The binder in this study covered a largely nonpolar patch on a rhodanese-related sulfurtransferase from Actinomycetes. The patch comprised a proline-rich loop near the N-terminus, one face of a short helix, and a strand with its neighboring loops. All structures and binding outcomes described here were computer predictions, not measurements.

Target sequence: MTTTTSTTPSTSSTDFDTTATEPSAPTVPLVPPAIAGAAVAGGALLVDVRSAGYREKHGELPQAVVVDKPTAAEVVPTLAATDAPVVVICGSEAGSTPVVEALAAIGYTALVHVAGGYPAWKAAGLPTTPGTEDSTDTRAEGAA

Starting binder, a nanobody: EVQLVESGGGLVQAGGSLRLSCVASGIGAGVNAMAWYRQPPGNERDWVATIILGVPEYADSVKGRFTVSRDNAKNTLYLQMNSLEPEDTATYYCWDYQYEIWGQGTLVTVSS

The predicted pose of the binder on its target:
């Protein structure tokens, strides 16, 4: 009599629909390296918050001022006014995020940080000074 | 809560000019990093111009003809388009790098 066994596959809903809505974040903009580089060439302060070991290994930013990550909120105000344009860069977006949040909290209004961090900046062909790994890799490939 | 609304599109003859506007609303919207993109009919969305920290950049195809600017008092991004060509026909969108959102678009049609 009854034959309707629409075992509608409820399993189709199990692991695909990420209902996590992206948080609406009044955060500091994350911008592509080429565009950040243009802002720096136009006079924005480039603040490099990478550790000394990271910079020695992976290369320097000749256009940047180096500032220790934990002290950036104390040091950056001695370098630029709160309405001056500032670009922050680290080895990753995660590294620069707490710095730009701290600077925004103390009143910096013209502030961005770099999408993909230093690796993306270097890959975009923007100015860098080679690190020790770059020199070592070049010479190691000479034998064969 | 954060919204971008474009306006100023329309029909214009080749060689003409239009100015597009993008009004950003919501706390902190449109402050430091915005862009214009365009989508020609039946094609992908192409980058046109970006303004970040007051510094503009342009796609090669629009350099010298288009000017991006921002009015901070009105929280409005502008695109001044001069010497329009039929190839500029597209729906123009603004983009906010902070919130990663698009406007709804404004249609520009350039007739020969």
């Amino acid at each position: 009599m009854t034959t309707t066994t629409s075992t509608t596959p409820s399993t189709s809903s199990t692991d695909f629909d990420t209902t996590a809505t992206e948080p609406s974040a009044p955060t500091v903009p994350l911008v592509p390296p080429a565009i950040a580089g243009a802002a720096v060439a136009g006079g924005a302060l480039l603040v490099d918050v990478r550790s000394a070991g990271y910079r020695e290994k992976h290369g320097e930013l000749p256009q940047a001022v180096v500032v220790d990550k934990p002290t950036a909120a104390e040091v950056v105000p001695t370098l630029a006014a709160t309405d001056a344009p500032v670009v922050v860069i680290c080895g990753s977006e995660a590294g620069s995020t707490p710095v730009v949040e701290a600077l925004a909290a103390i009143g910096y209004t013209a502030l961005v940080h770099v999408a993909g961090g230093y690796p993306a900046w270097k890959a975009a062909g923007l100015p860098t000074t080679p690190g020790t790994e770059d020199s070592t890799d070049t010479r190691a490939e000479g034998a064969a | 809560e954060v919204q971008l609304v474009e306006s100023g599109g329309g029909l214009v003859q080749a060689g003409g000019s239009l100015r597009l506007s993008c009004v950003a609303s919501g706390i902190g919207a449109g402050v430091n990093a915005m862009a214009w993109y365009r989508q020609p009919p039946g094609n992908e969305r192409d980058w046109v111009a970006t303004i970040i920290l007051g510094v503009p950049e342009y796609a090669d195809s629009v350099k010298g003809r288009f000017t991006v600017s921002r009015d901070n008092a009105k929280n409005t991004l502008y695109l001044q388009m001069n010497s329009l060509e039929p190839e500029d026909t597209a729906t123009y969108y603004c983009w906010d790098y902070q919130y990663e959102i698009w406007g709804q678009g404004t249609l520009v049609t350039v007739s020969s």

Residues are numbered sequentially along each chain, without an antibody numbering scheme.

In the starting model, the binder's CDR2 met the target's helix, with Thr50 against Ile35, Ile52 against Val31 and Ile35, Val55 against Ala39, and Glu57 against Ala38. Leu53 reached across to the target's Pro85, Ala110 and Val112. From CDR1, Asn32 hydrogen-bonded to the backbone of the target's Thr109 and touched Ala110, while Ala33 met Pro29. CDR3 followed the proline-rich loop, with Tyr97 at the target's Pro32, Gln98 at Thr27 and Pro29, and Tyr99 at Pro26. Each step made one binder substitution in the working design, meaning the best design so far.

The first step, Thr50→Ile, was disfavored by the calculation. Threonine had rested against the target's Ile35, and the variant could not be placed on the target with confidence. A more hydrophobic partner for Ile35 might seem attractive, but the extra bulk or the missing hydroxyl may have outweighed any gain.

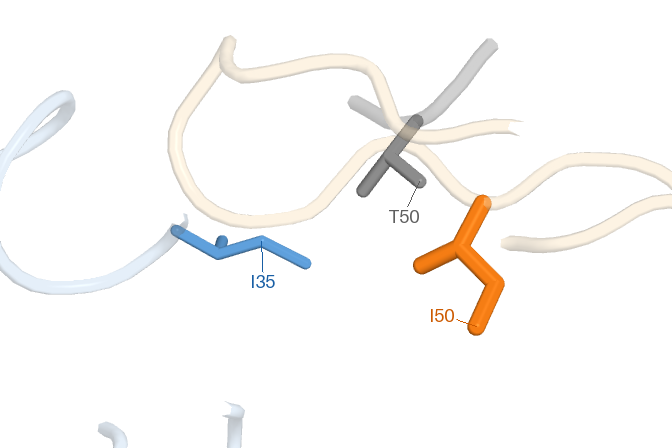
Thr50→Ile beside the target's Ile35, with the old side chain in gray, the new one in orange and target residues in blue. Dashes in these pictures mark polar contacts in a single prediction; some don't hold up in repeat predictions, and the text doesn't count them.

Leu53→His was predicted to be strongly deleterious. Leucine had bridged the target's Pro85, Ala110 and Val112, and no reliable binding mode emerged with histidine. Those nonpolar side chains offer no hydrogen-bond partners, so a polar ring was probably costly to bury among them.

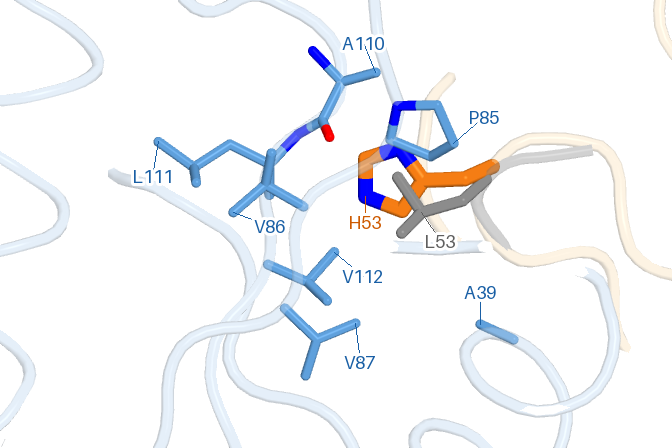
Leu53→His, overlaid on the earlier pose, near the target's Pro85, Ala110 and Val112.

With Ile52→Leu, predicted affinity was essentially unchanged. Leucine kept the contacts with the target's Val31 and Ile35 and also reached Ala39 and Val112. The site seemed to accept either branched isomer, but touching more residues brought no clear advantage, and the working design kept isoleucine.

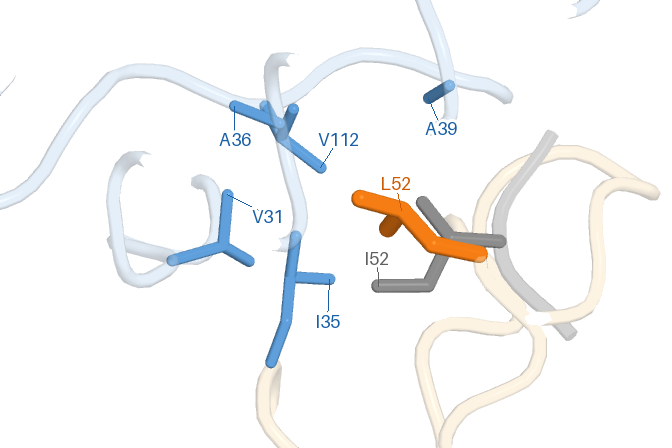
Ile52→Leu among the target's Val31, Ile35, Ala39 and Val112.

Predicted affinity fell with Glu57→Arg. Glutamate had lain against Ala38 on the target's helix, whereas the arginine variant's position was uncertain. The substitution both reversed the charge and lengthened the side chain, and a contact with alanine did not reveal which mattered.

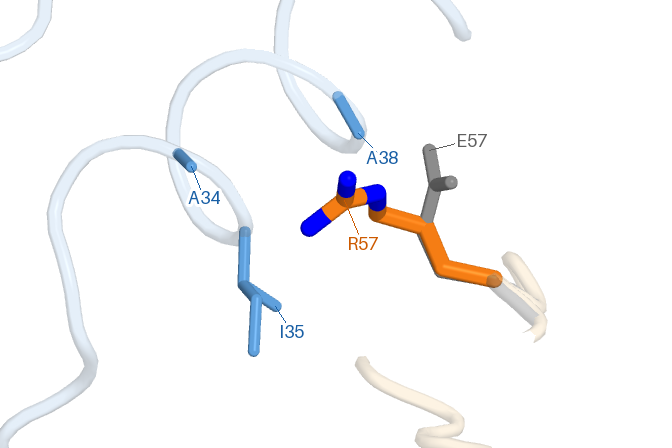
Glu57→Arg, superimposed on the earlier pose, beside the target's Ala34, Ile35 and Ala38.

The Tyr97→Val variant was predicted to bind more weakly. Tyrosine had leaned on the target's Pro32, and aromatic rings often pair well with proline. The model gave no dependable arrangement for valine, which may have been too short to cover that surface.

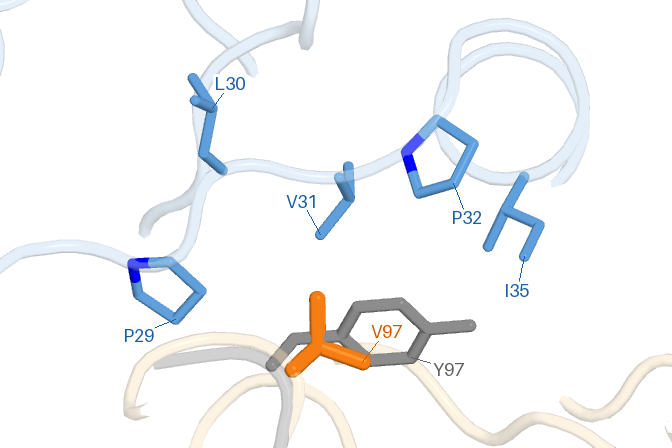
Tyr97→Val, placed on the earlier pose, near the target's Pro29 through Pro32 and Ile35.

The calculation disfavored Thr50→Asp, and again the complex was poorly defined. A carboxylate would be an awkward neighbor for the target's Ile35. Since both a greasier and a charged replacement had lost ground, threonine's combination of small size and neutral polarity may have been what suited this position.

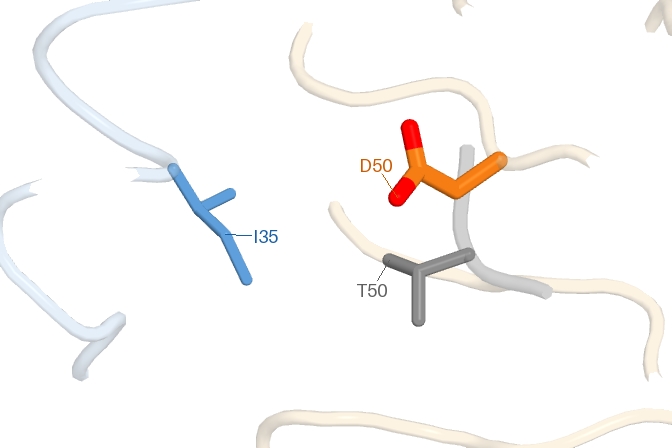
Thr50→Asp next to the target's Ile35.

Leu53→Thr was predicted to be deleterious, though less so than histidine. The variant's placement was unreliable, but a shorter, partly polar side chain would presumably cover less of the target's Pro85, Ala110 and Val112 than leucine had.

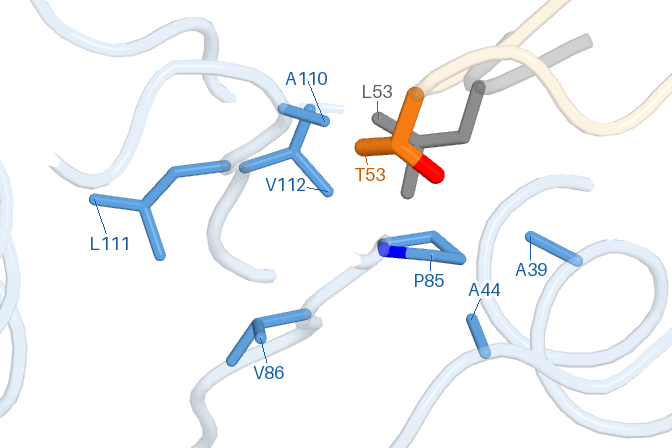
Leu53→Thr facing the target's Ala39, Pro85, Ala110 and Val112.

Tyr97→Pro lowered predicted affinity and left the binding mode unresolved. Like valine, proline removed the aromatic ring that had met the target's Pro32, which could account for both results. It may also have strained CDR3 by restricting the backbone and removing an amide hydrogen.

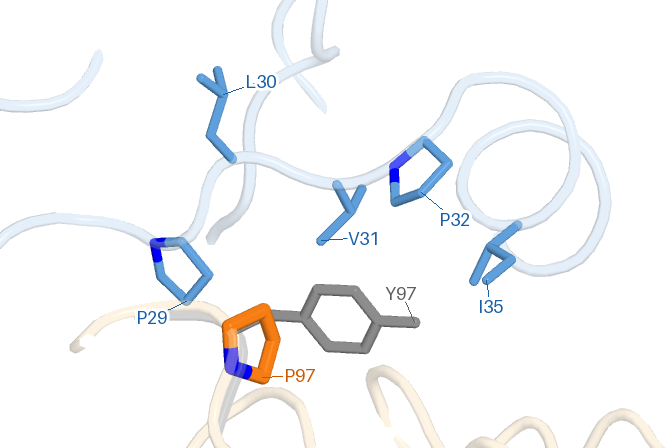
Tyr97→Pro, laid over the earlier pose, near the target's Pro29, Pro32 and Ile35.

In CDR1, Val31→Ser was disfavored by the calculation. The binder's Val31 had made no consistent contact with the target, and the variant yielded no trustworthy complex, so contacts did not explain the loss. An indirect effect on the shape of the loop was one possibility.

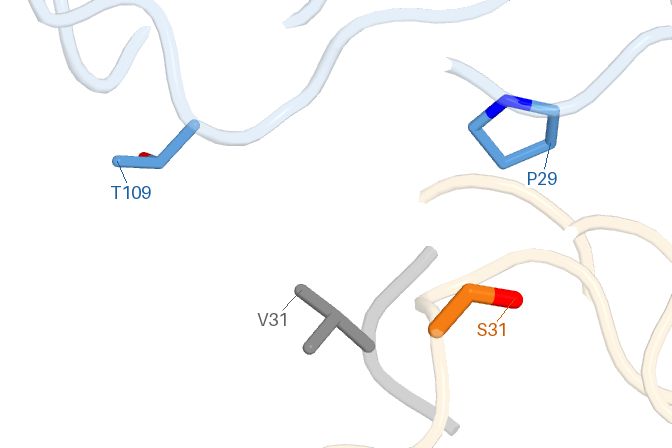
The binder's Val31→Ser, overlaid on the earlier pose, with the target's Pro29 and Thr109.

Ala33→Trp was predicted to weaken binding. Alanine's methyl group had sat against the target's Pro29, and the model could not settle on a position for the variant. Although tryptophan can stack on proline, there was probably too little room for it here. The working design was still the starting sequence.

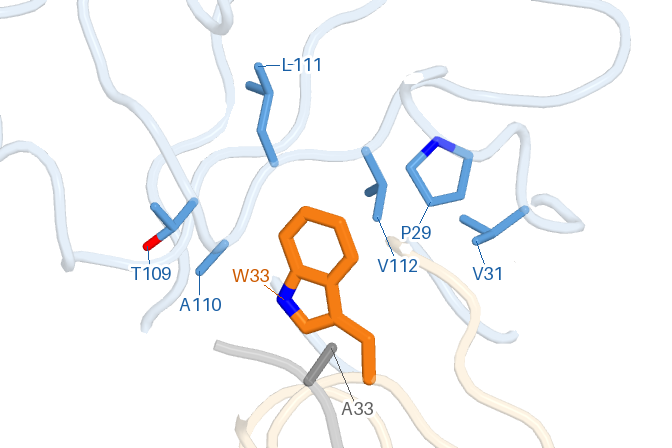
Ala33→Trp near the target's Pro29, Val31 and Thr109 through Val112.

For Leu53→Lys, predicted affinity fell sharply, and no convincing complex was obtained. Lysine has a hydrocarbon stem, but its charged tip would probably have had to give up water among the target's Pro85, Ala110 and Val112, with no counter-charge among them.

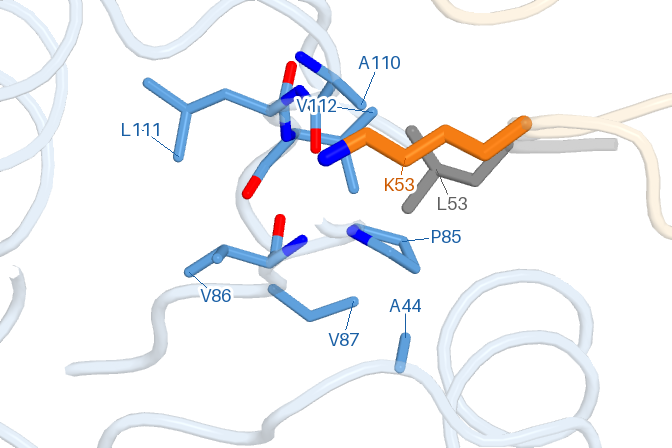
Leu53→Lys, superimposed on the earlier pose, near the target's Pro85, Val87, Ala110 and Val112.

Tyr99→Trp was strongly favored by the calculation and was carried into the working design. Tryptophan lay against the target's Pro26, as tyrosine had, and its broader ring plausibly covered the proline better. The binder also shifted on the target. Leu53 gained contact with Ala39, and Val55 and Glu57 both reached Ile35, while Thr50 lost touch with it. The benefit may therefore have come partly from this reseating of CDR2 on the helix.

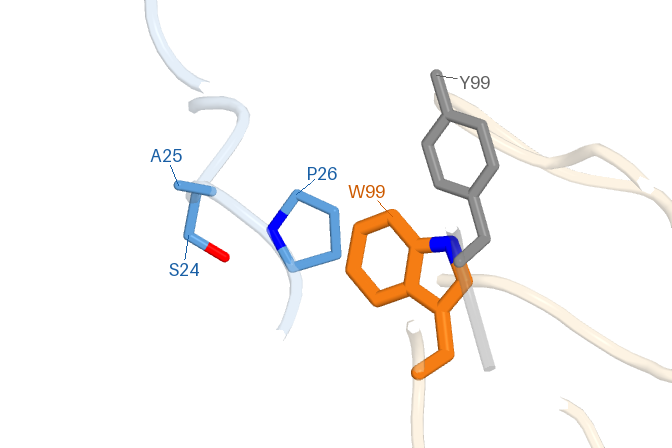
Tyr99→Trp beside the target's Ser24, Ala25 and Pro26.

On this new background, Leu53→Glu was predicted to bind far more weakly. Leucine had by then been touching the target's Ala39 as well as Pro85, Ala110 and Val112, and the glutamate variant had no well-defined placement. With both charges faring badly, the likely problem was burying a charge of either sign in a nonpolar site.

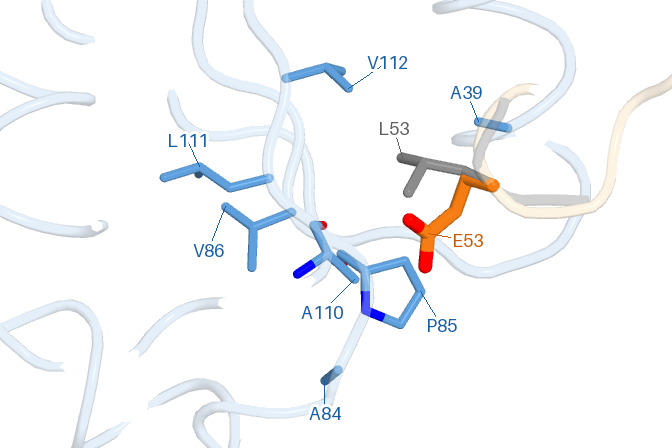
Leu53→Glu, placed on the earlier pose, near the target's Ala39, Pro85, Ala110 and Val112.

Ile52→Met brought a large fall in predicted affinity. Isoleucine had fitted against the target's Val31 and Ile35, while the methionine variant could not be positioned reliably. Given that leucine had been tolerated, the site may have preferred a compact, branched side chain to a long, flexible one. Leucine, however, had been tested before the pose shifted, so the comparison was imperfect.

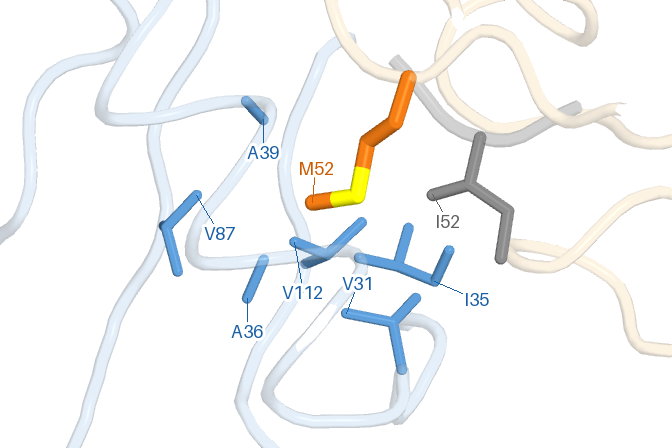
Ile52→Met among the target's Val31, Ile35, Ala39 and Val112.

Gln98→Arg was predicted to be strongly beneficial and joined Trp99 in the working design. Just before this step, glutamine had touched the target's Pro29, hydrogen-bonded to the backbone of Thr109, and formed a main-chain hydrogen bond with Thr27. Arginine kept the Pro29 contact and the main-chain bond, gave up the bond to Thr109 and added contact with Pro26, as the binder shifted again. No salt bridge appeared, so the gain may have reflected a long side chain lying along the prolines, or the adjusted pose, more than its charge.

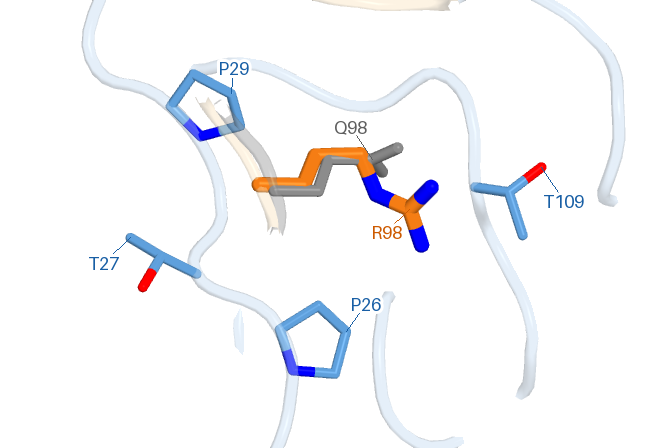
Gln98→Arg with the target's Pro26, Thr27, Pro29 and Thr109.

The best design overall carried Gln98→Arg + Tyr99→Trp. It was predicted to bind far more tightly than the starting nanobody, with a confidently modelled interface.

Final sequence: EVQLVESGGGLVQAGGSLRLSCVASGIGAGVNAMAWYRQPPGNERDWVATIILGVPEYADSVKGRFTVSRDNAKNTLYLQMNSLEPEDTATYYCWDYRWEIWGQGTLVTVSS

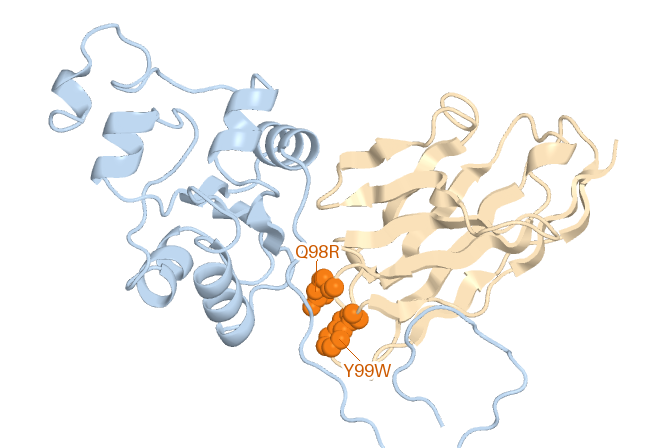
The whole final complex, with the target in pale blue, the binder in pale orange and the substituted Arg98 and Trp99 side chains as orange spheres.

Taken together, the predictions favored a binder that covered the target's proline-rich loop with large side chains from CDR3. In the final model, Trp99 lay against the target's Ala25 and Pro26, Arg98 spanned Pro26 and Pro29 while its main chain bonded to Thr27, and the aromatic Tyr97 met Pro29. From CDR1, Asn32 kept its hydrogen bond to the target's Thr109 backbone, although no substitution tested its importance.

At the helix and strand, the calculations favored branched aliphatic side chains from CDR2. Leucine at binder position 53 suited the target's Ala39, Pro85, Ala110 and Val112, and isoleucine, or possibly leucine, at position 52 suited Val31 and Ile35. The binder's Val55, never varied, and Glu57 completed the cover of the helix.

The choices to avoid, according to these predictions, were above all polar or charged residues at binder position 53 and methionine at 52. Smaller predicted losses argued against tryptophan at 33, isoleucine or aspartate at 50, arginine at 57, serine at 31, and valine or proline in place of the aromatic ring at 97.